Computed binder changes on a DinB-like domain protein from Geomicrobium

The target is a DinB-like domain-containing protein from an unclassified Geomicrobium, and the binder is a nanobody. Every structure here is a model, and whether a change helped, hurt or made no difference to binding was judged by computation, not experiment. Residues are numbered sequentially along each chain as shown.

Target sequence: MQHDAFINDEVTQLCRLNDTTLTAPIAPEKWSIKEIIGHMYYWDGYLCEHVLPYIEESVSLPEFPSHDEFNQKAMEKIQRRSPKEVLQQFLRQRRKLITAFSKHPDSLVFTIREGLEDVPYTIQQLRHDFLEHDEHHLLQIRQFLSDRSVDSPNS

Starting nanobody, the first incumbent: QVQLAETGGGLVQPGGARTLSCAASESIERIIPLGWYRQAPGKPRELVAEIYRDGKTNYGDSLKGRFTISRDNAANTVNLQMNNLAPEDTALYYCNAVKKILDFERDYWGQGTQVTVSS

Modelled complex:
Amino acid sequence: MQHDAFINDEVTQLCRLNDTTLTAPIAPEKWSIKEIIGHMYYWDGYLCEHVLPYIEESVSLPEFPSHDEFNQKAMEKIQRRSPKEVLQQFLRQRRKLITAFSKHPDSLVFTIREGLEDVPYTIQQLRHDFLEHDEHHLLQIRQFLSDRSVDSPNS
Amino acid sequence: QVQLAETGGGLVQPGGARTLSCAASESIERIIPLGWYRQAPGKPRELVAEIYRDGKTNYGDSLKGRFTISRDNAANTVNLQMNNLAPEDTALYYCNAVKKILDFERDYWGQGTQVTVSS
Repeated sequence: MQHDAFINDEVTQLCRLNDTTLTAPIAPEKWSIKEIIGHMYYWDGYLCEHVLPYIEESVSLPEFPSHDEFNQKAMEKIQRRSPKEVLQQFLRQRRKLITAFSKHPDSLVFTIREGLEDVPYTIQQLRHDFLEHDEHHLLQIRQFLSDRSVDSPNS
Repeated sequence: QVQLAETGGGLVQPGGARTLSCAASESIERIIPLGWYRQAPGKPRELVAEIYRDGKTNYGDSLKGRFTISRDNAANTVNLQMNNLAPEDTALYYCNAVKKILDFERDYWGQGTQVTVSS
């Protein structure tokens, strides 16, 4: 809950950066801010479309897609979009995700397939896993921005 | 948010045996691999044993045969059976769990439990 507000606020601030900063790789051979936020946007979409609508206490959900293949497709889909378009799409999608999670009690138990096993989750655990993923990427973004020490000349 | 709590440390005689246990705050079915590390004074932390979801195990050099890792999904614990203990096994033993979340991993560590093998 507190983490959700923090993430949206931080991405809103990122929208103020120039396109050059938003599209620069954060390190050699790594994603840019645009690409990081873009893959988060598509994973939020996956949860909204394929996971949260189908959660029942006794239902085993299909395994998550291969993250490498899913992420590569996400990169292809955003390739020609402006970075600010991608960030705005993320903000809208994240609001939908927050609403989708709120339709279920935190303690609701379900399972997700992992190989040949059904692995137990609660709604709270699934939400916290994705928040940990978000925090990981926001830390990378903060480190990149701190290293550049770039102040906008237009401000 | 994963919390790990070790028990079973203490003083043991050479040649003795001891079982360490690690309780996790989340289902150990969601955490891969689970393991034990140890650190003697003035030495780097080293792998003792780890166990994967499929039951595959990996042991530090020269520890296989004396040390056995196992997991108990019902008790939500990972255990280390140590046999034929020697003074060189004296160390702080840490439980470790790895949680993979999409394209990133995070390690979680317990506070450690001291095993002391006396002469």

Trial 1 made three changes: R to N at position 30, R to Q at position 53 and F to D at position 104. In the incumbent, R30 (CDR1) packed against the target's V119, Y121 and Q125 and formed a salt bridge with its D129. R53 (CDR2) bridged E114 and E117, and F104 (CDR3) lay against H133 and H136. The set is predicted to be strongly damaging, and the incumbent stayed. The model settled on no reliable placement, so new contacts cannot be read. Losing two positive charges that faced target acids probably contributed.

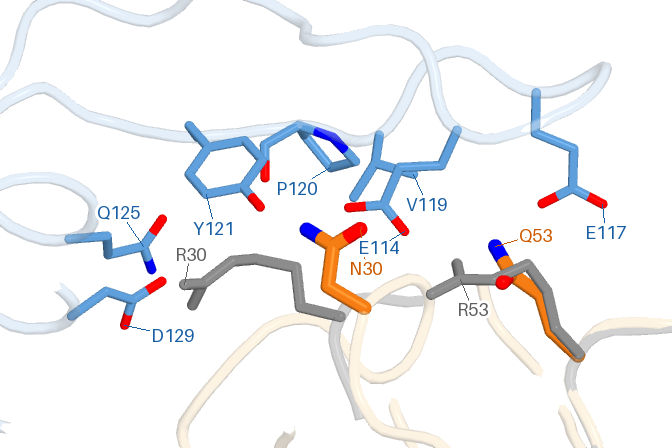
R30N and R53Q, with the variant laid onto the earlier pose, near the target's E114, E117, Y121 and D129; old side chains are gray, new ones orange and target residues blue. These views use one predicted model apiece and draw its polar contacts as dashes; only those that persist from model to model count as bonds in the text.

Trial 2 changed three CDR3 residues: D to E at position 103, F to V at position 104 and R to F at position 106. D103 had hydrogen-bonded to the target's H39, H133 and H137, F104 had packed on H133 and H136, and R106 had formed a salt bridge with E132. Predicted binding was improved, and the design became the incumbent. E103 and V104 kept their predecessors' contacts, while F106 exchanged the salt bridge for packing on E132 and H136. That added aromatic contact may have helped, though the three changes were not separated.

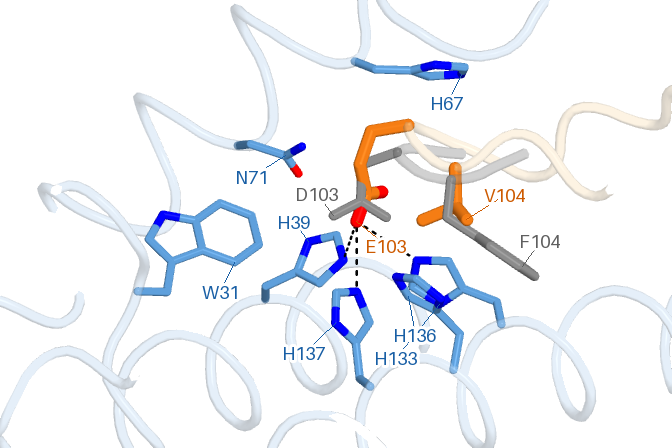
D103E and F104V beside the target's H39, H133, H136 and H137.

Trial 3 combined L to H at position 102 with F to Y at position 106. L102 (CDR3) had sat against the target's W43, F64, F130 and H133, with its backbone hydrogen-bonded to H67; F106 had packed on E132 and H136. Computed binding went down sharply, so the incumbent was kept. No trustworthy pose emerged. One plausible factor is that histidine is more polar than leucine in a largely aromatic setting.

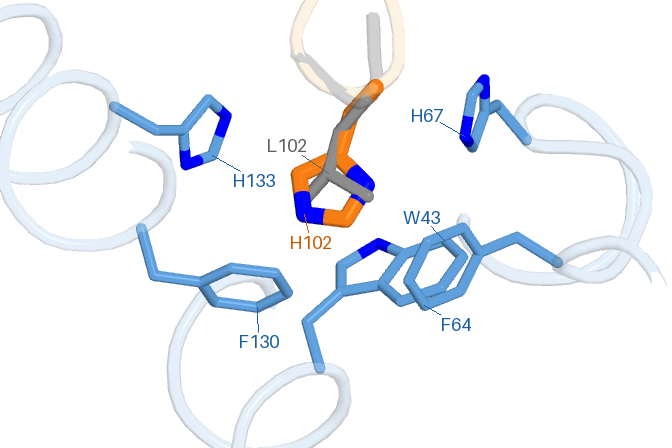
L102H near the target's W43, F64, H67, F130 and H133.

Trial 4 paired I to K at position 101 with F to Y at position 106. I101 (CDR3) had packed on the target's D129, E132 and H133, and F106 on E132 and H136. The pair is predicted to be heavily damaging and was not carried forward. K101 did gain a salt bridge with D129 and touched F130, but its contacts with E132 and H133 disappeared. Y106 hydrogen-bonded to the backbone of H133 and lost H136. The new polar contacts apparently did not repay the lost packing.

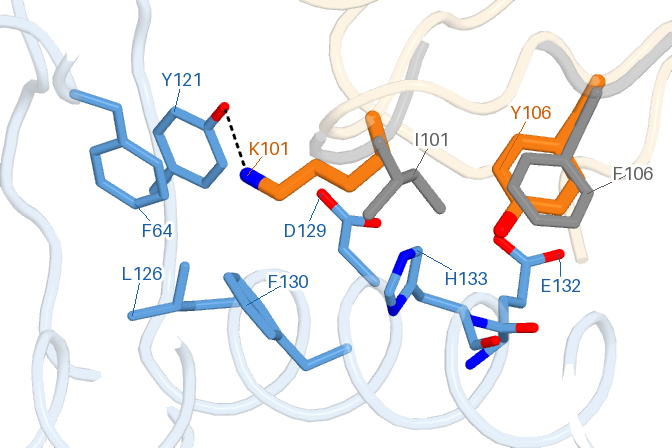
I101K and F106Y near the target's D129, F130, E132 and H133.

Trial 5 changed E to L at position 26, K to R at position 99 and, again, F to Y at position 106. E26 (CDR1) had stood near the target's D129, a like charge; K99 (CDR3) had formed salt bridges with D129 and E132; F106 had packed on E132 and H136. Predicted binding was much reduced, leaving the incumbent in place. Without a dependable pose, the contacts do not explain why, particularly as K to R preserves charge.

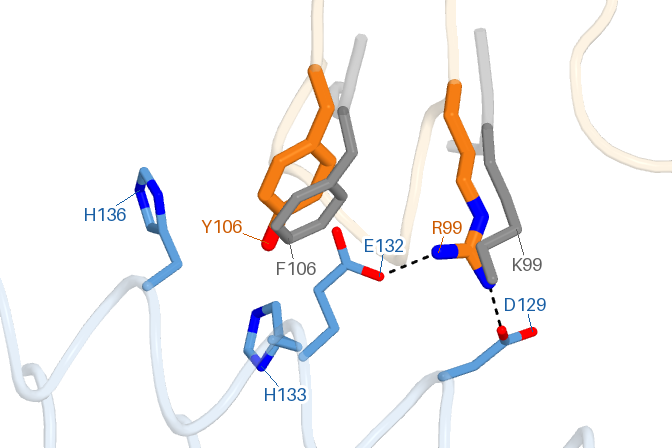
K99R and F106Y near the target's D129, E132, H133 and H136.

Trial 6 made K to M at position 100 and F to R at position 106. K100 (CDR3) had only grazed the target's H67, whereas F106 had packed on E132 and H136. Computed binding fell steeply, and the incumbent stood. M100 made no lasting contact, and R106 came only marginally near E132, without a salt bridge. Loss of the aromatic packing at 106 is a likely contributor.

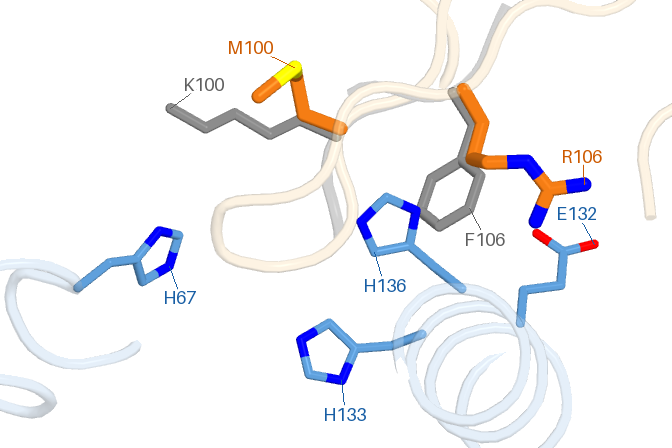
K100M and F106R near the target's H67, E132, H133 and H136.

Trial 7 exchanged nonpolar residues: I to L at position 101 and L to M at position 102. I101 had packed on the target's D129, E132 and H133; L102 had touched W43, F64, F130 and H133, with a backbone hydrogen bond to H67. The exchange is predicted to be damaging, though less severely than those in trials 3 to 6, and was dropped. L101 kept every contact, and M102 lost only F64. These small differences do not clearly account for the decline.

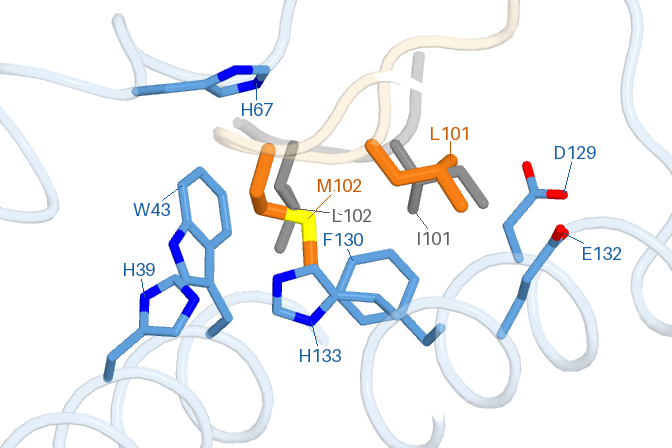
I101L and L102M near the target's W43, H67, D129, F130 and H133.

Trial 8 brought E to Y at position 29 and I to R at position 101. E29 (CDR1) had packed on the target's P120, and I101 on D129, E132 and H133. Predicted binding was greatly reduced, and the incumbent remained. Y29 still packed on P120, but R101 kept only D129, with no salt bridge modelled. The shrunken contact at 101 is the more visible loss, though the changes were tested together.

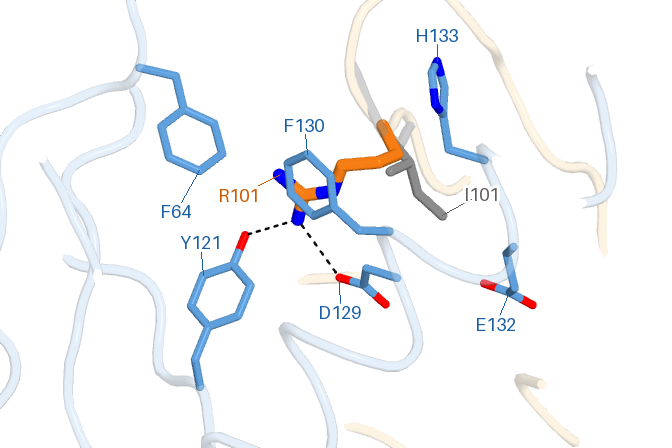
I101R near the target's D129, F130, E132 and H133.

Trial 9 made K to R at position 100 and L to P at position 102. K100 had barely reached the target's H67; L102 had packed on W43, F64, F130 and H133 and hydrogen-bonded through its backbone to H67. The pair is predicted to be advantageous, and it became the incumbent. R100 behaved like K100, while P102 kept W43, F130 and H133 but gave up F64 and the hydrogen bond. Proline's stiffer backbone may suit this loop, but nothing here isolates it.

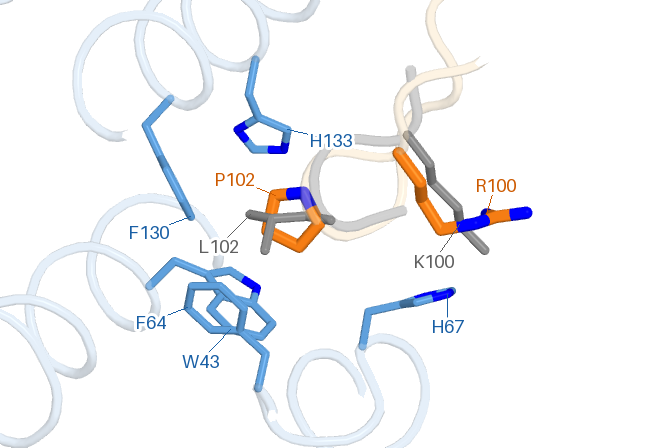
K100R and L102P near the target's W43, F64, H67, F130 and H133.

Trial 10 changed S to Q at position 27, R to H at position 53 and I to T at position 101. S27 (CDR1) had packed on the target's P120, R53 on E114 with a salt bridge to E117, and I101 on D129, F130 and H133. Computed binding went down by a large margin, and the incumbent held. The pose was unreliable. Histidine's weaker positive charge beside two acids may have played a part.

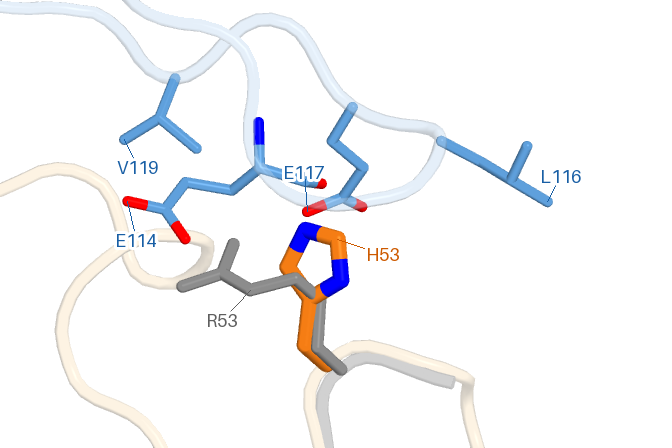
R53H, laid onto the earlier pose, near the target's E114, L116, E117 and V119.

Trial 11 combined S to I at position 27, R to W at position 53 and P to M at position 102. S27 had rested on the target's P120, R53 had packed on E114 and bridged E117, and P102 had packed on W43, F130 and H133. The set is predicted to be severely damaging and was discarded. M102 kept its packing and added a backbone hydrogen bond to H67, but I27 only brushed Q125 and W53 packed on E117 without a salt bridge. Loss of R53's charge is a reasonable suspect.

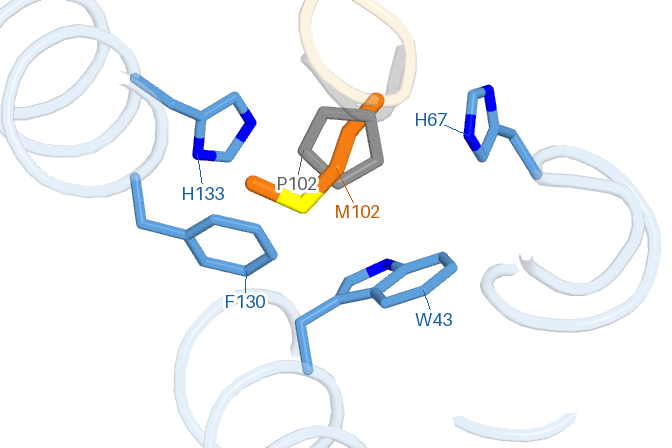
P102M near the target's W43, H67, F130 and H133.

Trial 12 made E to N at position 26, P to I at position 102 and F to Y at position 106. E26 had scarcely met the target's Q125, P102 had packed on W43, F130 and H133, and F106 on E132, H133 and H136. Predicted binding was far lower, so nothing changed in the incumbent. N26 made no stable contact, I102 matched P102's contacts, and Y106 hydrogen-bonded to the backbone of E132 while losing H133. The contacts alone do not explain so large a drop.

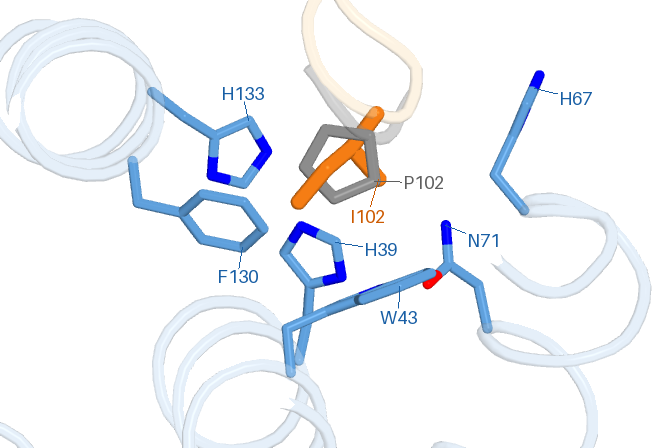
P102I near the target's H39, W43, H67, F130 and H133.

Trial 13 paired R to V at position 53 with I to F at position 101. R53 had packed on the target's E114 and bridged E117; I101 had packed on D129, F130 and H133. The pair is predicted to be strongly damaging, and the incumbent was retained. No credible placement was found, but uncharged valine cannot replace arginine's attraction to E117.

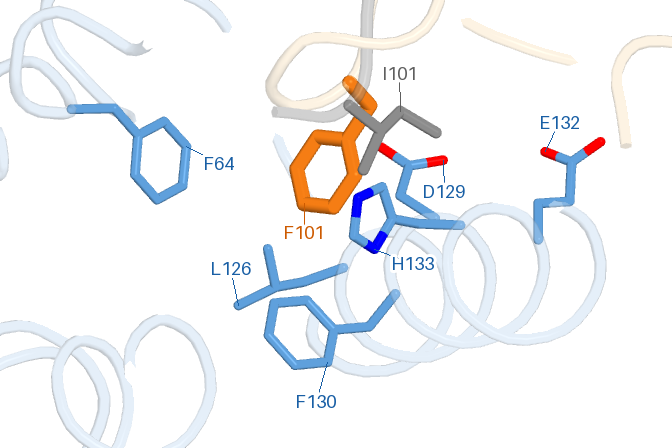
I101F near the target's D129, F130, E132 and H133.

Trial 14 repeated I to F at position 101, now with R to I at position 53; the old contacts were those described in trial 13. Again computed binding dropped heavily, and the incumbent survived. The pose was again uncertain. Isoleucine, like valine, lacks the charge to pair with E117, while the bulkier F101 may also have contributed.

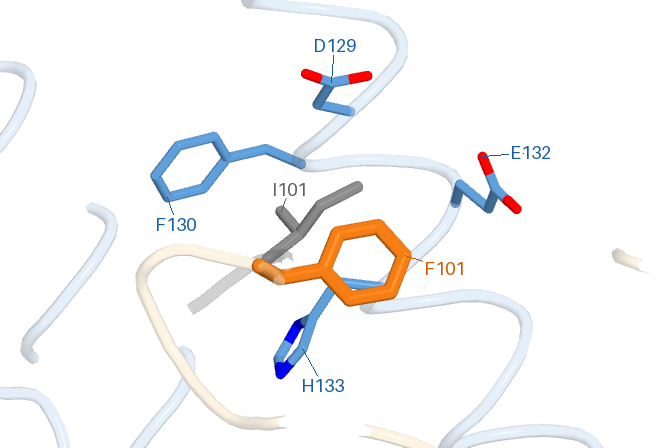
I101F, from the trial with R53I, near the target's D129, F130, E132 and H133.

Trial 15 changed R to K at position 100, I to T at position 101 and Y to D at position 108. R100 had lightly touched the target's H67, I101 had packed on D129, F130 and H133, and Y108 (CDR3) had hydrogen-bonded to E132. Predicted binding was sharply reduced, and the set was rejected. The model gave no firm pose. A negative D108 near E132 would be expected to repel it.

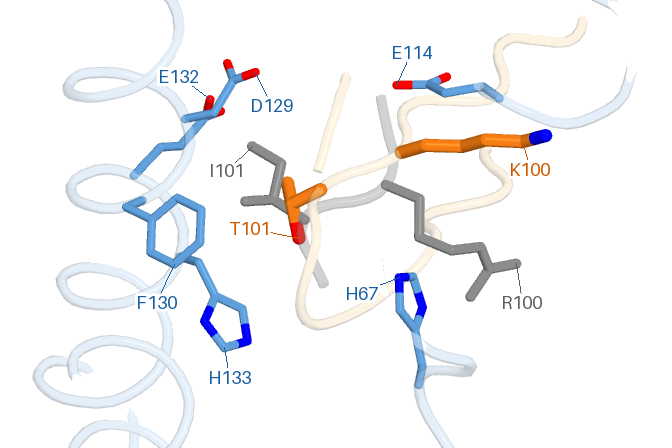
R100K and I101T near the target's H67, D129, F130 and H133.

Trial 16 made S to T at position 27 and P to D at position 102. S27 had packed on the target's P120, and P102 on W43, F130 and H133. The pair is predicted to be badly damaging, so the incumbent stayed. T27 kept P120, and D102 gained hydrogen bonds to H39, W43, N71 and H133 but lost F130. Placing a charge where a nonpolar residue had packed on aromatic rings may cost more than those bonds return.

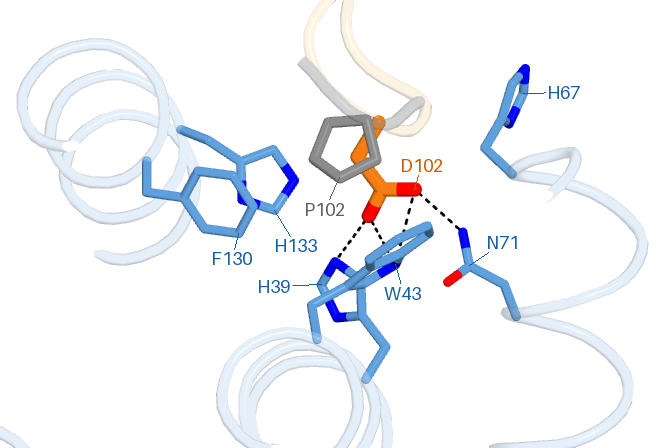
P102D near the target's H39, W43, N71, F130 and H133.

Trial 17 made two CDR1 changes: E to L at position 29 and P to I at position 33. E29 had packed on the target's V119 and P120 but lay near the like-charged E117; P33 had no steady target contact. Predicted binding was improved, and this design became the incumbent. L29 packed on E117 and P120, while I33 still touched nothing. Salt bridges from R53 and R71 to E117, and from K99 to E132, were lost. Relief of the repulsion at E117 is a plausible benefit, although I33's share is unknown.

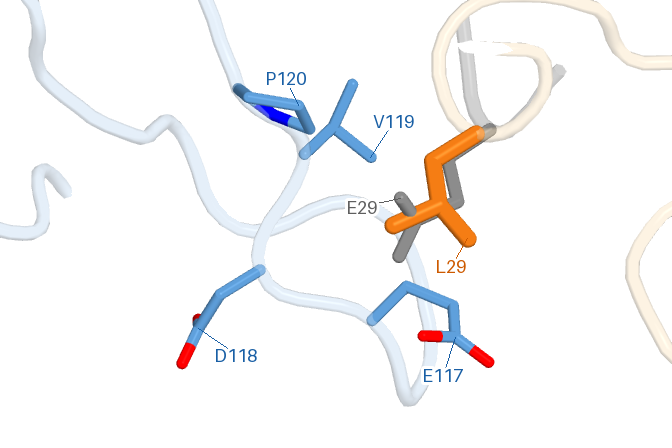
E29L near the target's E117, D118, V119 and P120.

Trial 18 changed L to R at position 29, R to H at position 30 and P to L at position 102. L29 had packed on the target's E117 and P120; R30 on V119, P120, Y121 and Q125, with a salt bridge to D129; P102 on W43, F130 and H133. The set is predicted to be damaging, and the incumbent was kept. R29 gained a salt bridge with E117, and L102 regained F64 and the backbone hydrogen bond to H67. H30 hydrogen-bonded to Y121, Q125 and the backbone of P120, but its salt bridge with D129 was gone, a likely cost.

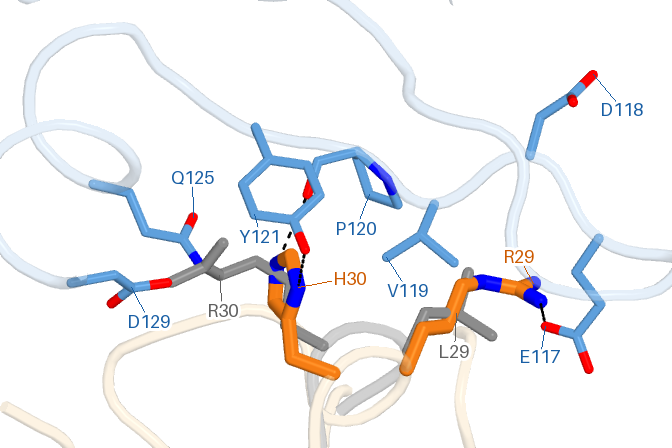
L29R and R30H near the target's E117, P120, Y121, Q125 and D129.

The best design overall is therefore the one from trial 17, whose computed binding is far better than the starting nanobody's. It carries E29L, P33I, K100R, L102P, D103E, F104V and R106F.

Final design: QVQLAETGGGLVQPGGARTLSCAASESILRIIILGWYRQAPGKPRELVAEIYRDGKTNYGDSLKGRFTISRDNAANTVNLQMNNLAPEDTALYYCNAVKRIPEVEFDYWGQGTQVTVSS

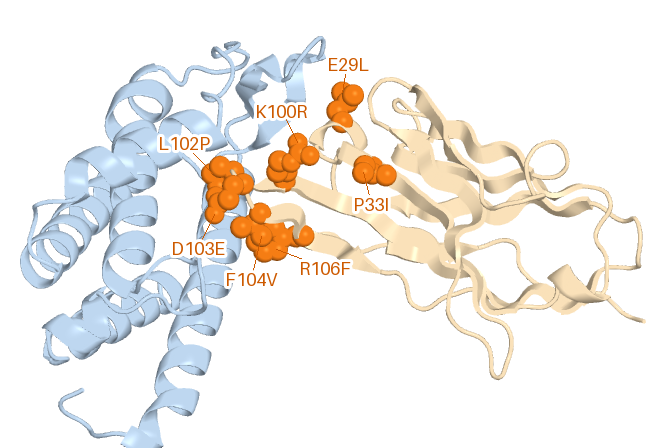
The whole final complex, with the target pale blue, the binder pale orange and the side chains that differ from the start shown as orange spheres.

What this target wants from a binder can be stated only as what the predictions favor, and since every trial combined changes, no position's effect is proven alone. Its acidic patches favor positive binder residues: R30 and K99 near D129, and R53 near E114 and E117. Every set that replaced R53 lost, whether with Q, H, W, V or I. At position 29, leucine is favored over glutamate, which sits close to E117.

In CDR3, the predictions favor isoleucine at 101; sets carrying K, R, T or F there fell far, and the one with L fell less. Position 102, facing W43, F130 and H133, favors a compact nonpolar residue, with proline the best seen; sets with H or D did badly. An acid at 103 suits the histidines H39, H133 and H137, and a nonpolar residue at 104 suits H133 and H136. Phenylalanine is favored at 106, since every set with tyrosine there lost, as did the one restoring arginine. Y108 is best kept beside E132. The main things to avoid are acids facing the target's acids, the loss of R30 or R53, and polar or charged groups at 101 and 102, even when they gain new hydrogen bonds or salt bridges.